The target is a phosphoesterase from Syntrophomonadaceae.

Target sequence: MRIVVCGDTHGRINMMKAELGKMEGVDLLLHTGDFYKDGLELARFSGVQARVVVGNCDIGMSEPAEDLFEIEGYRFLLTHGHLYRVKNHLISLKLRAKETGADVVVFGHTHEPGWEKIEGIWFLNPGSASLPRLHQYGTYALVEIDQDRITTRLVKIR

Starting minibinder sequence: MAVQIEIEIRYPDGTVVEEEGPFTAEQLRREIRDAKRRGWRYEARPLEATPESEAWLERQLAAVR

All structures and binding effects described here are computed predictions, not measurements.

## Design 1: T15S/E20P/Q27E

In the starting binder, Thr15 grazes the target, Glu20 pairs its backbone with target Leu154, and Gln27, on helix 1, hydrogen-bonds to target Asp146, Thr151 and Arg153. The predicted effect of T15S/E20P/Q27E on binding is strongly negative, and no reliable pose emerges. Proline lacks the amide hydrogen used in strand pairing, and Glu27 would face target Glu144 and Asp146, so either could be responsible.

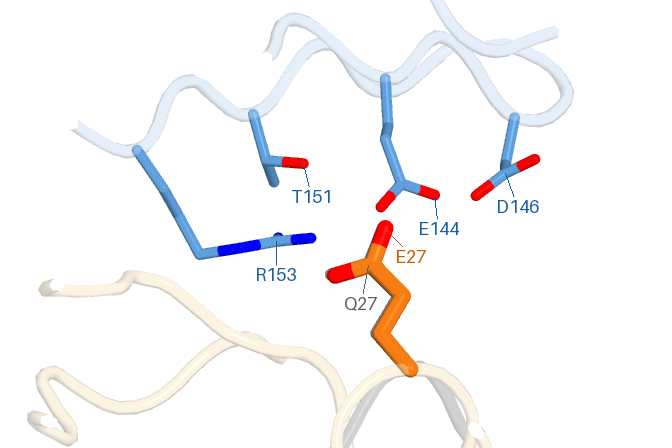
Q27E overlaid on the earlier pose, with the old side chain gray, the new one orange, and target Glu144, Asp146, Thr151 and Arg153 blue. Only one of the repeated predictions is pictured each time, with dashes for its possible hydrogen bonds; only those that persist from model to model count as bonds in the text.

## Design 2: E19N/T24D/R38E

Binder Glu19 forms a salt bridge with target Arg153, Thr24 rests on target Arg149, and Arg38 engages target Glu24 and the Lys22 backbone. The mutant complex is likely far looser than the starting one. Its geometry is uncertain, but Glu38 could neither donate the backbone hydrogen bond nor complement target Glu24.

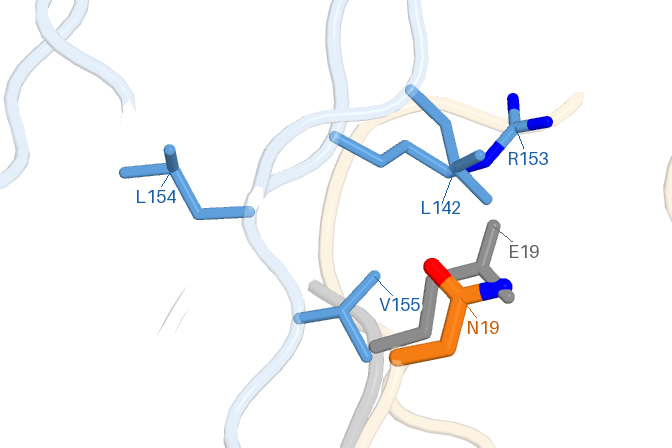
E19N beside target Leu142, Arg153 and Val155.

## Design 3: Y11R/A49G

Binder Tyr11, on strand 1, lies against target Lys22, while Ala49 occupies a loop without lasting target contact. Scoring Y11R/A49G suggests poorer binding. With no dependable pose, contacts cannot explain the decline.

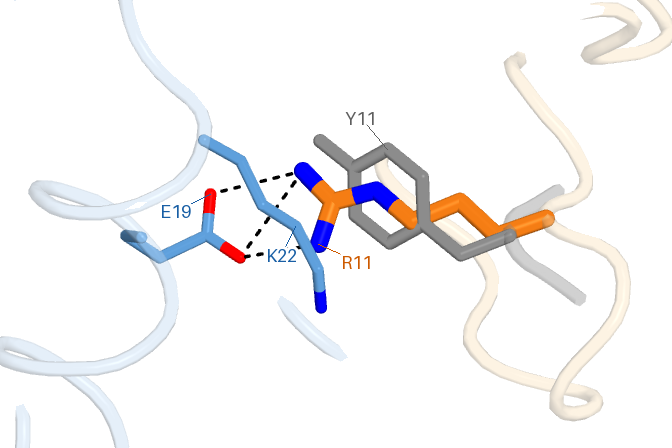
Y11R beside target Glu19 and Lys22.

## Design 4: E8Y/V17W/E20F

On the binder's strands, Glu8 forms a salt bridge with target Arg158, Val17 touches target Ile157, and Glu20 pairs with target Leu154. The computed effect of replacing them is strongly negative. The binder cannot be placed reliably; tryptophan may be too bulky at position 17, although its contribution is not isolated.

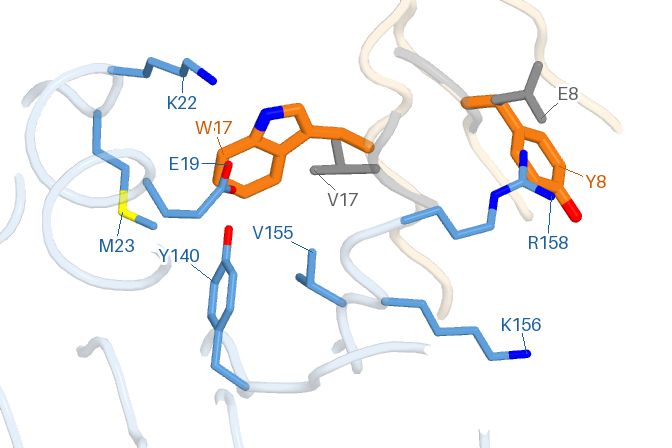
V17W and E8Y overlaid on the earlier pose, near target Lys22, Val155 and Arg158.

## Design 5: F23I/R38A

Binder Phe23 ends strand 2 against target Arg153, and Arg38 reaches from helix 1 to target Lys22 and Glu24. The complex bearing F23I/R38A is predicted to be much looser, with no settled pose. Losing an aromatic face against arginine, or the hydrogen bond to the target backbone, could account for this.

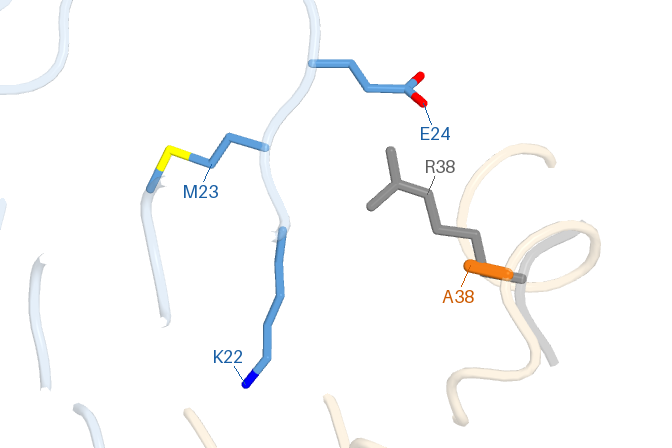
R38A overlaid on the earlier pose, near target Lys22, Met23 and Glu24.

## Design 6: P22H/R30Y/W40F

Binder Pro22 contacts target Thr151 and Arg153, Arg30 forms a salt bridge with target Glu144, and Trp40 leans on target Lys22. Modelling P22H/R30Y/W40F suggests far poorer binding. No trustworthy pose results, though the missing charge at 30 and smaller ring at 40 are plausible costs. The starting sequence remains the working design.

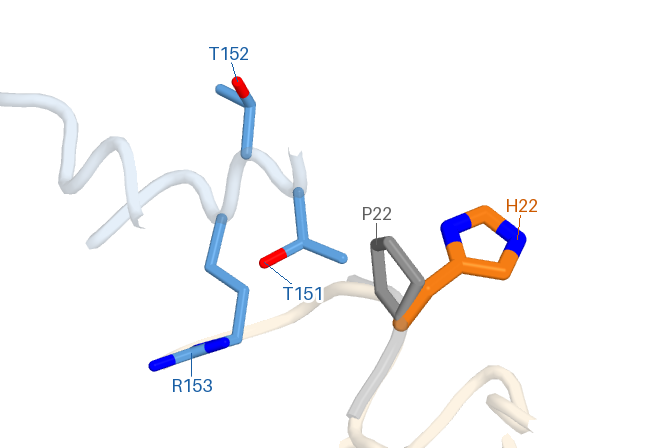
P22H overlaid on the earlier pose, near target Thr151, Thr152 and Arg153.

## Design 7: A2T/E20W/P22L

Binder Ala2 has no stable target contact, Glu20 holds target Leu154 through its backbone alone, and Pro22 meets target Thr151 and Arg153. The predicted effect of A2T/E20W/P22L is positive, and this becomes the working design.

Trp20 keeps the backbone pairing and adds packing against target Leu154. Leu22 still touches target Thr151 and now pairs with the Thr152 backbone, while Thr2 only brushes target Arg149. Unlike proline, leucine has an amide hydrogen, so longer strand pairing and added nonpolar contact may share the credit. Elsewhere, binder Tyr11 gains a hydrogen bond to target Glu19 and binder Glu18 a salt bridge to target Lys156, while binder Asp13 loses its bridge to target Lys22.

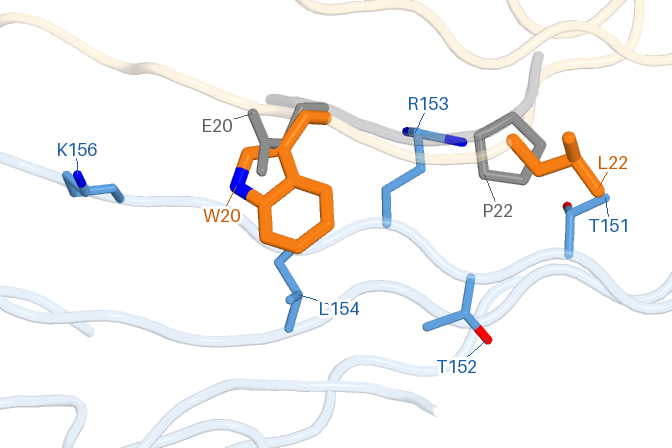
E20W and P22L along target Thr151 to Leu154 and Lys156.

## Design 8: Y11F/R38E

Binder Tyr11 hydrogen-bonds to target Glu19 and touches Lys22; binder Arg38 holds target Glu24 and the Lys22 backbone. The mutant complex is likely much looser than with the working design. Neither new residue keeps a steady contact, and binder Trp40 leaves target Lys22. Both mutations remove hydrogen-bond donors, which probably releases this end of the interface.

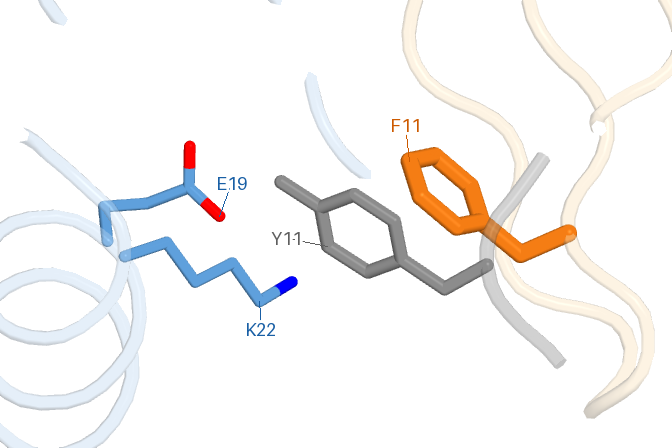
Y11F beside target Glu19 and Lys22.

## Design 9: E8Y/E18D/R30L

These binder positions all form salt bridges: Glu8 with target Arg158, Glu18 with target Lys156 and Arg158, and Arg30 with target Glu144. Scoring the mutations suggests much poorer binding, without a credible pose. Tyrosine and leucine remove charges and aspartate shortens the reach of another, so weakened charge pairing is a reasonable inference.

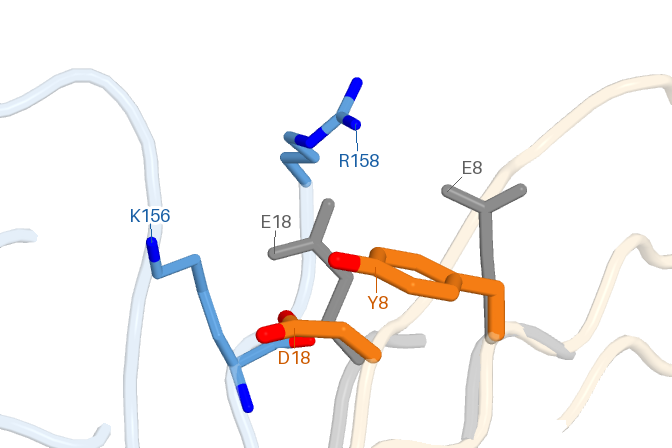
E18D and E8Y overlaid on the earlier pose, near target Lys156 and Arg158.

## Design 10: E19R/R38H

Binder Glu19 contacts target Arg153 and Val155, while Arg38 bonds to target Lys22 and Glu24. The modelled effect of E19R/R38H is strongly negative. The pose is unresolved, but Arg19 may repel target Arg153, and histidine may be too short to replace Arg38.

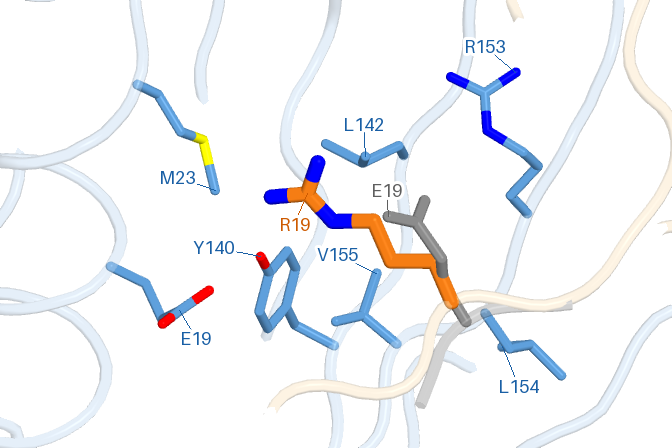
Binder E19R near target Leu142, Arg153 and Val155.

## Design 11: V16Q/E31W

Binder Val16 pairs with and lies against target Arg158; Glu31, on helix 1, forms salt bridges with target Arg2 and Arg153. The complex bearing V16Q/E31W is expected to be far looser. Gln16 preserves the valine's contacts, whereas Trp31 merely skims target Arg153, and binder Trp40 slips off target Lys22. The lost salt bridges seem the likelier cause, though glutamine also favors strands less than valine does.

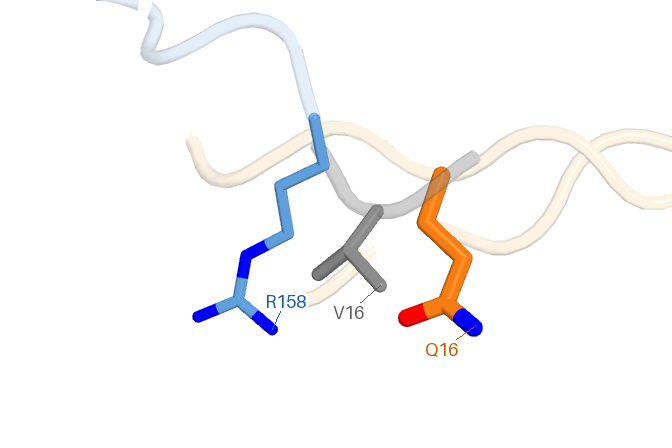
V16Q beside target Arg158.

## Design 12: V16I/E19M

On strand 2, binder Val16 sits against target Arg158, and Glu19 bridges to target Arg153 while touching Val155. Scoring V16I/E19M suggests better binding, and both mutations enter the working design.

Ile16 retains the backbone pairing and packing. Met19 gives up the salt bridge but lies across target Arg153 and Val155, and binder Gln27 regains its hydrogen bond to target Arg153. A flexible, nonpolar chain may suit the surface formed by valine and the aliphatic stem of arginine, although Ile16 could also contribute.

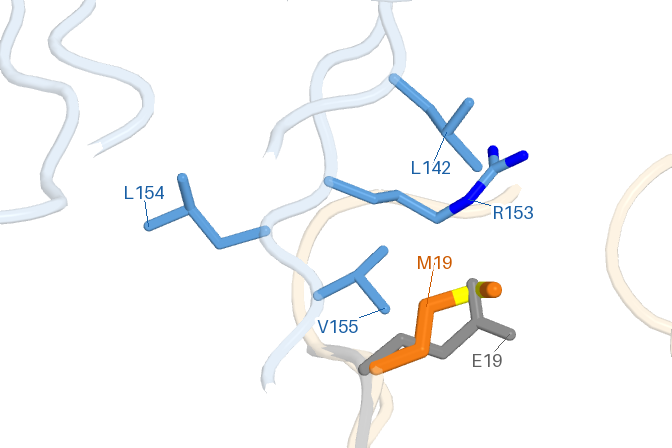
E19M beside target Leu142, Arg153 and Val155.

## Design 13: M1G/Y11R

Binder Met1 scarcely reaches target Arg149, and Tyr11 rests on target Glu19 and Lys22, hydrogen-bonding to the former. The predicted effect of M1G/Y11R is positive, so both are carried forward.

Gly1 remains peripheral, while Arg11 forms a salt bridge with target Glu19 and stays against Lys22 despite their like charges. Binder Arg38 loses its bridge to target Glu24, which thus appears dispensable. Y11R fared worse in design 3, with a different partner mutation and before position 11 had engaged target Glu19, so any benefit probably depends on context.

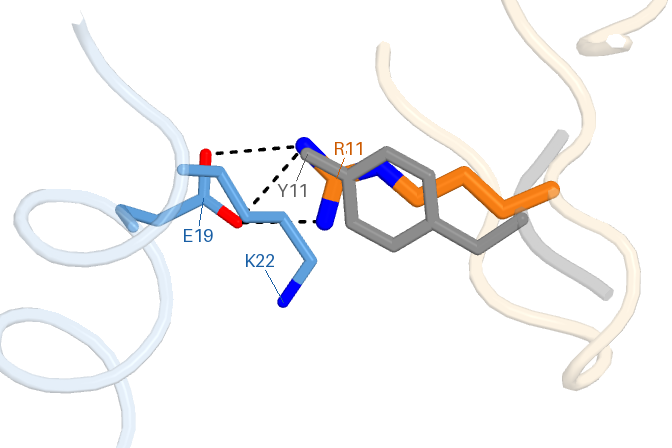
Y11R with target Glu19 and Lys22.

## Design 14: M19L/T24M

Binder Met19 spans target Arg153 and Val155, and the loop residue Thr24 touches target Arg149. The mutant complex is likely looser than with the working design. Met24 adds contact with target Asp146, but Leu19 retains only Val155, and binder Arg37 loses its salt bridge to target Glu24. Branched leucine may lack the reach of methionine.

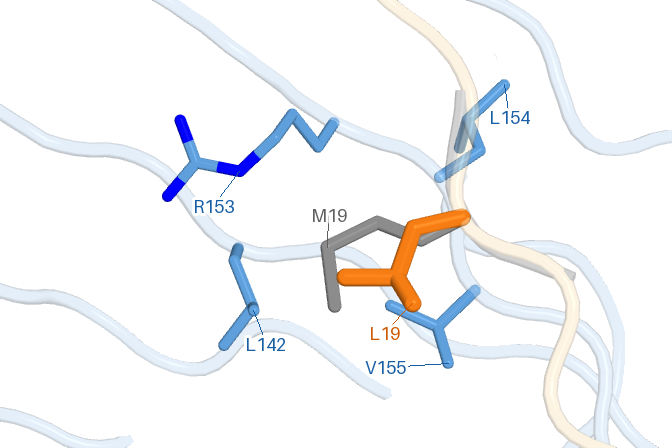
M19L beside target Leu142, Arg153 and Val155.

## Design 15: F23E/Q27H

Binder Phe23 covers target Arg153, and Gln27 hydrogen-bonds to target Glu144, Thr151 and Arg153. Modelling F23E/Q27H suggests far poorer binding. Glu23 only grazes target Trp115, and His27 keeps the glutamine's partners except Arg153. Binder Met19 also leaves that arginine, and Leu22 unpairs from target Thr152, suggesting that the original residues support the neighboring strand.

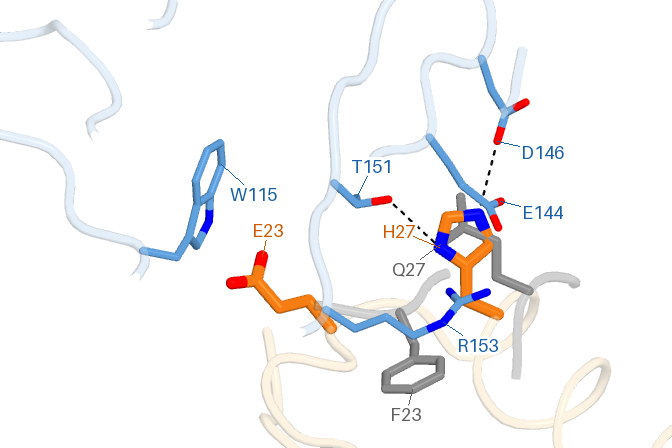
Q27H and F23E among target Trp115, Glu144, Thr151 and Arg153.

## Design 16: M19W/W20F

Binder Met19 lies on target Arg153 and Val155, and Trp20 on target Leu154 and Lys156. The computed effect of M19W/W20F is strongly negative. Trp19 keeps the same partners, but Phe20, though still backbone-paired, loses packing with target Leu154, and binder Glu18 loses its bridge to target Lys156. Extra bulk at 19, a smaller ring at 20, or both may disturb the fit.

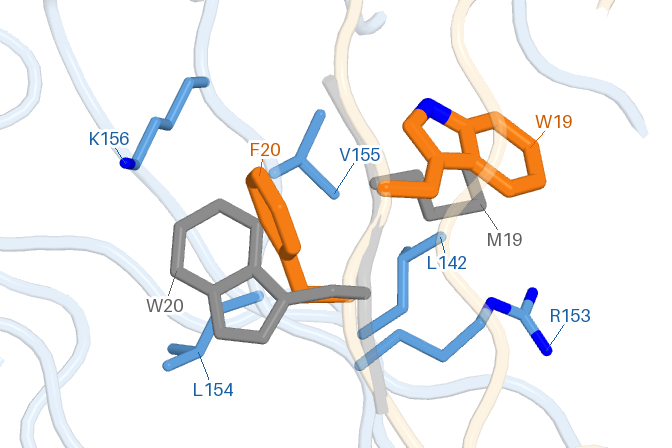
W20F and M19W along target Arg153 to Lys156.

## Design 17: R11N/G14Q/T15Y

Binder Arg11 bridges to target Glu19, while Gly14 and Thr15 make only glancing contact around target Arg158. The mutant complex is predicted to be much looser and has no reliable pose. Asparagine cannot keep the salt bridge, and replacing glycine may strain the turn into strand 2.

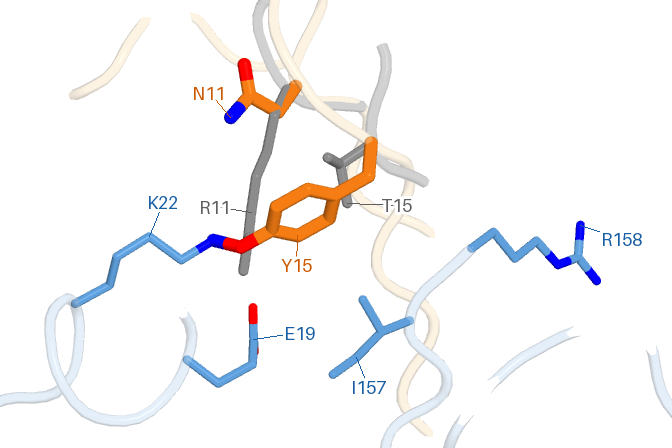
T15Y and R11N near target Glu19, Lys22, Ile157 and Arg158.

## The resulting binder and the target's preferences

Design 13 is the best overall, carrying M1G/A2T/Y11R/V16I/E19M/E20W/P22L. Its interface is modelled with confidence, and its predicted binding is far better than that of the start.

Final sequence: GTVQIEIEIRRPDGTIVEMWGLFTAEQLRREIRDAKRRGWRYEARPLEATPESEAWLERQLAAVR

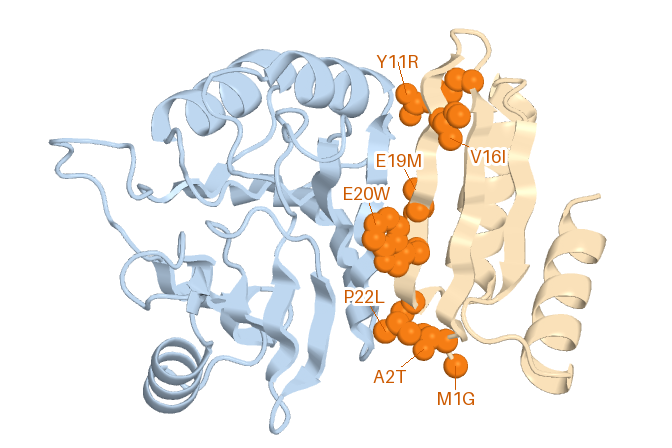
The final complex, with the target pale blue, the binder pale orange and side chains that differ from the start as orange spheres.

The predictions favor a binder strand that pairs with target residues 152 to 158 through positions 16, 18, 20 and 22. Along it, they prefer β-branched nonpolar residues at 16 and 17, glutamate at 18 for target Lys156, methionine at 19 across target Arg153 and Val155, tryptophan at 20, leucine at 22 and phenylalanine at 23.

Around this strand, they favor polar complementarity: binder Gln27 hydrogen-bonding to target Glu144, Thr151 and Arg153, Arg30 opposite target Glu144, and Glu31 opposite target Arg2 and Arg153. Binder Arg38 and Trp40 hold target Lys22, and in the remodelled binder Arg11 suits target Glu19.

Predicted binding falls in designs with proline or phenylalanine at 20, arginine, asparagine, leucine or tryptophan at 19, acids at 23 or 27, uncharged residues at 30 or 31, or any tested replacement of Arg38. Because every mutation was made alongside others, these preferences remain inferences from combinations.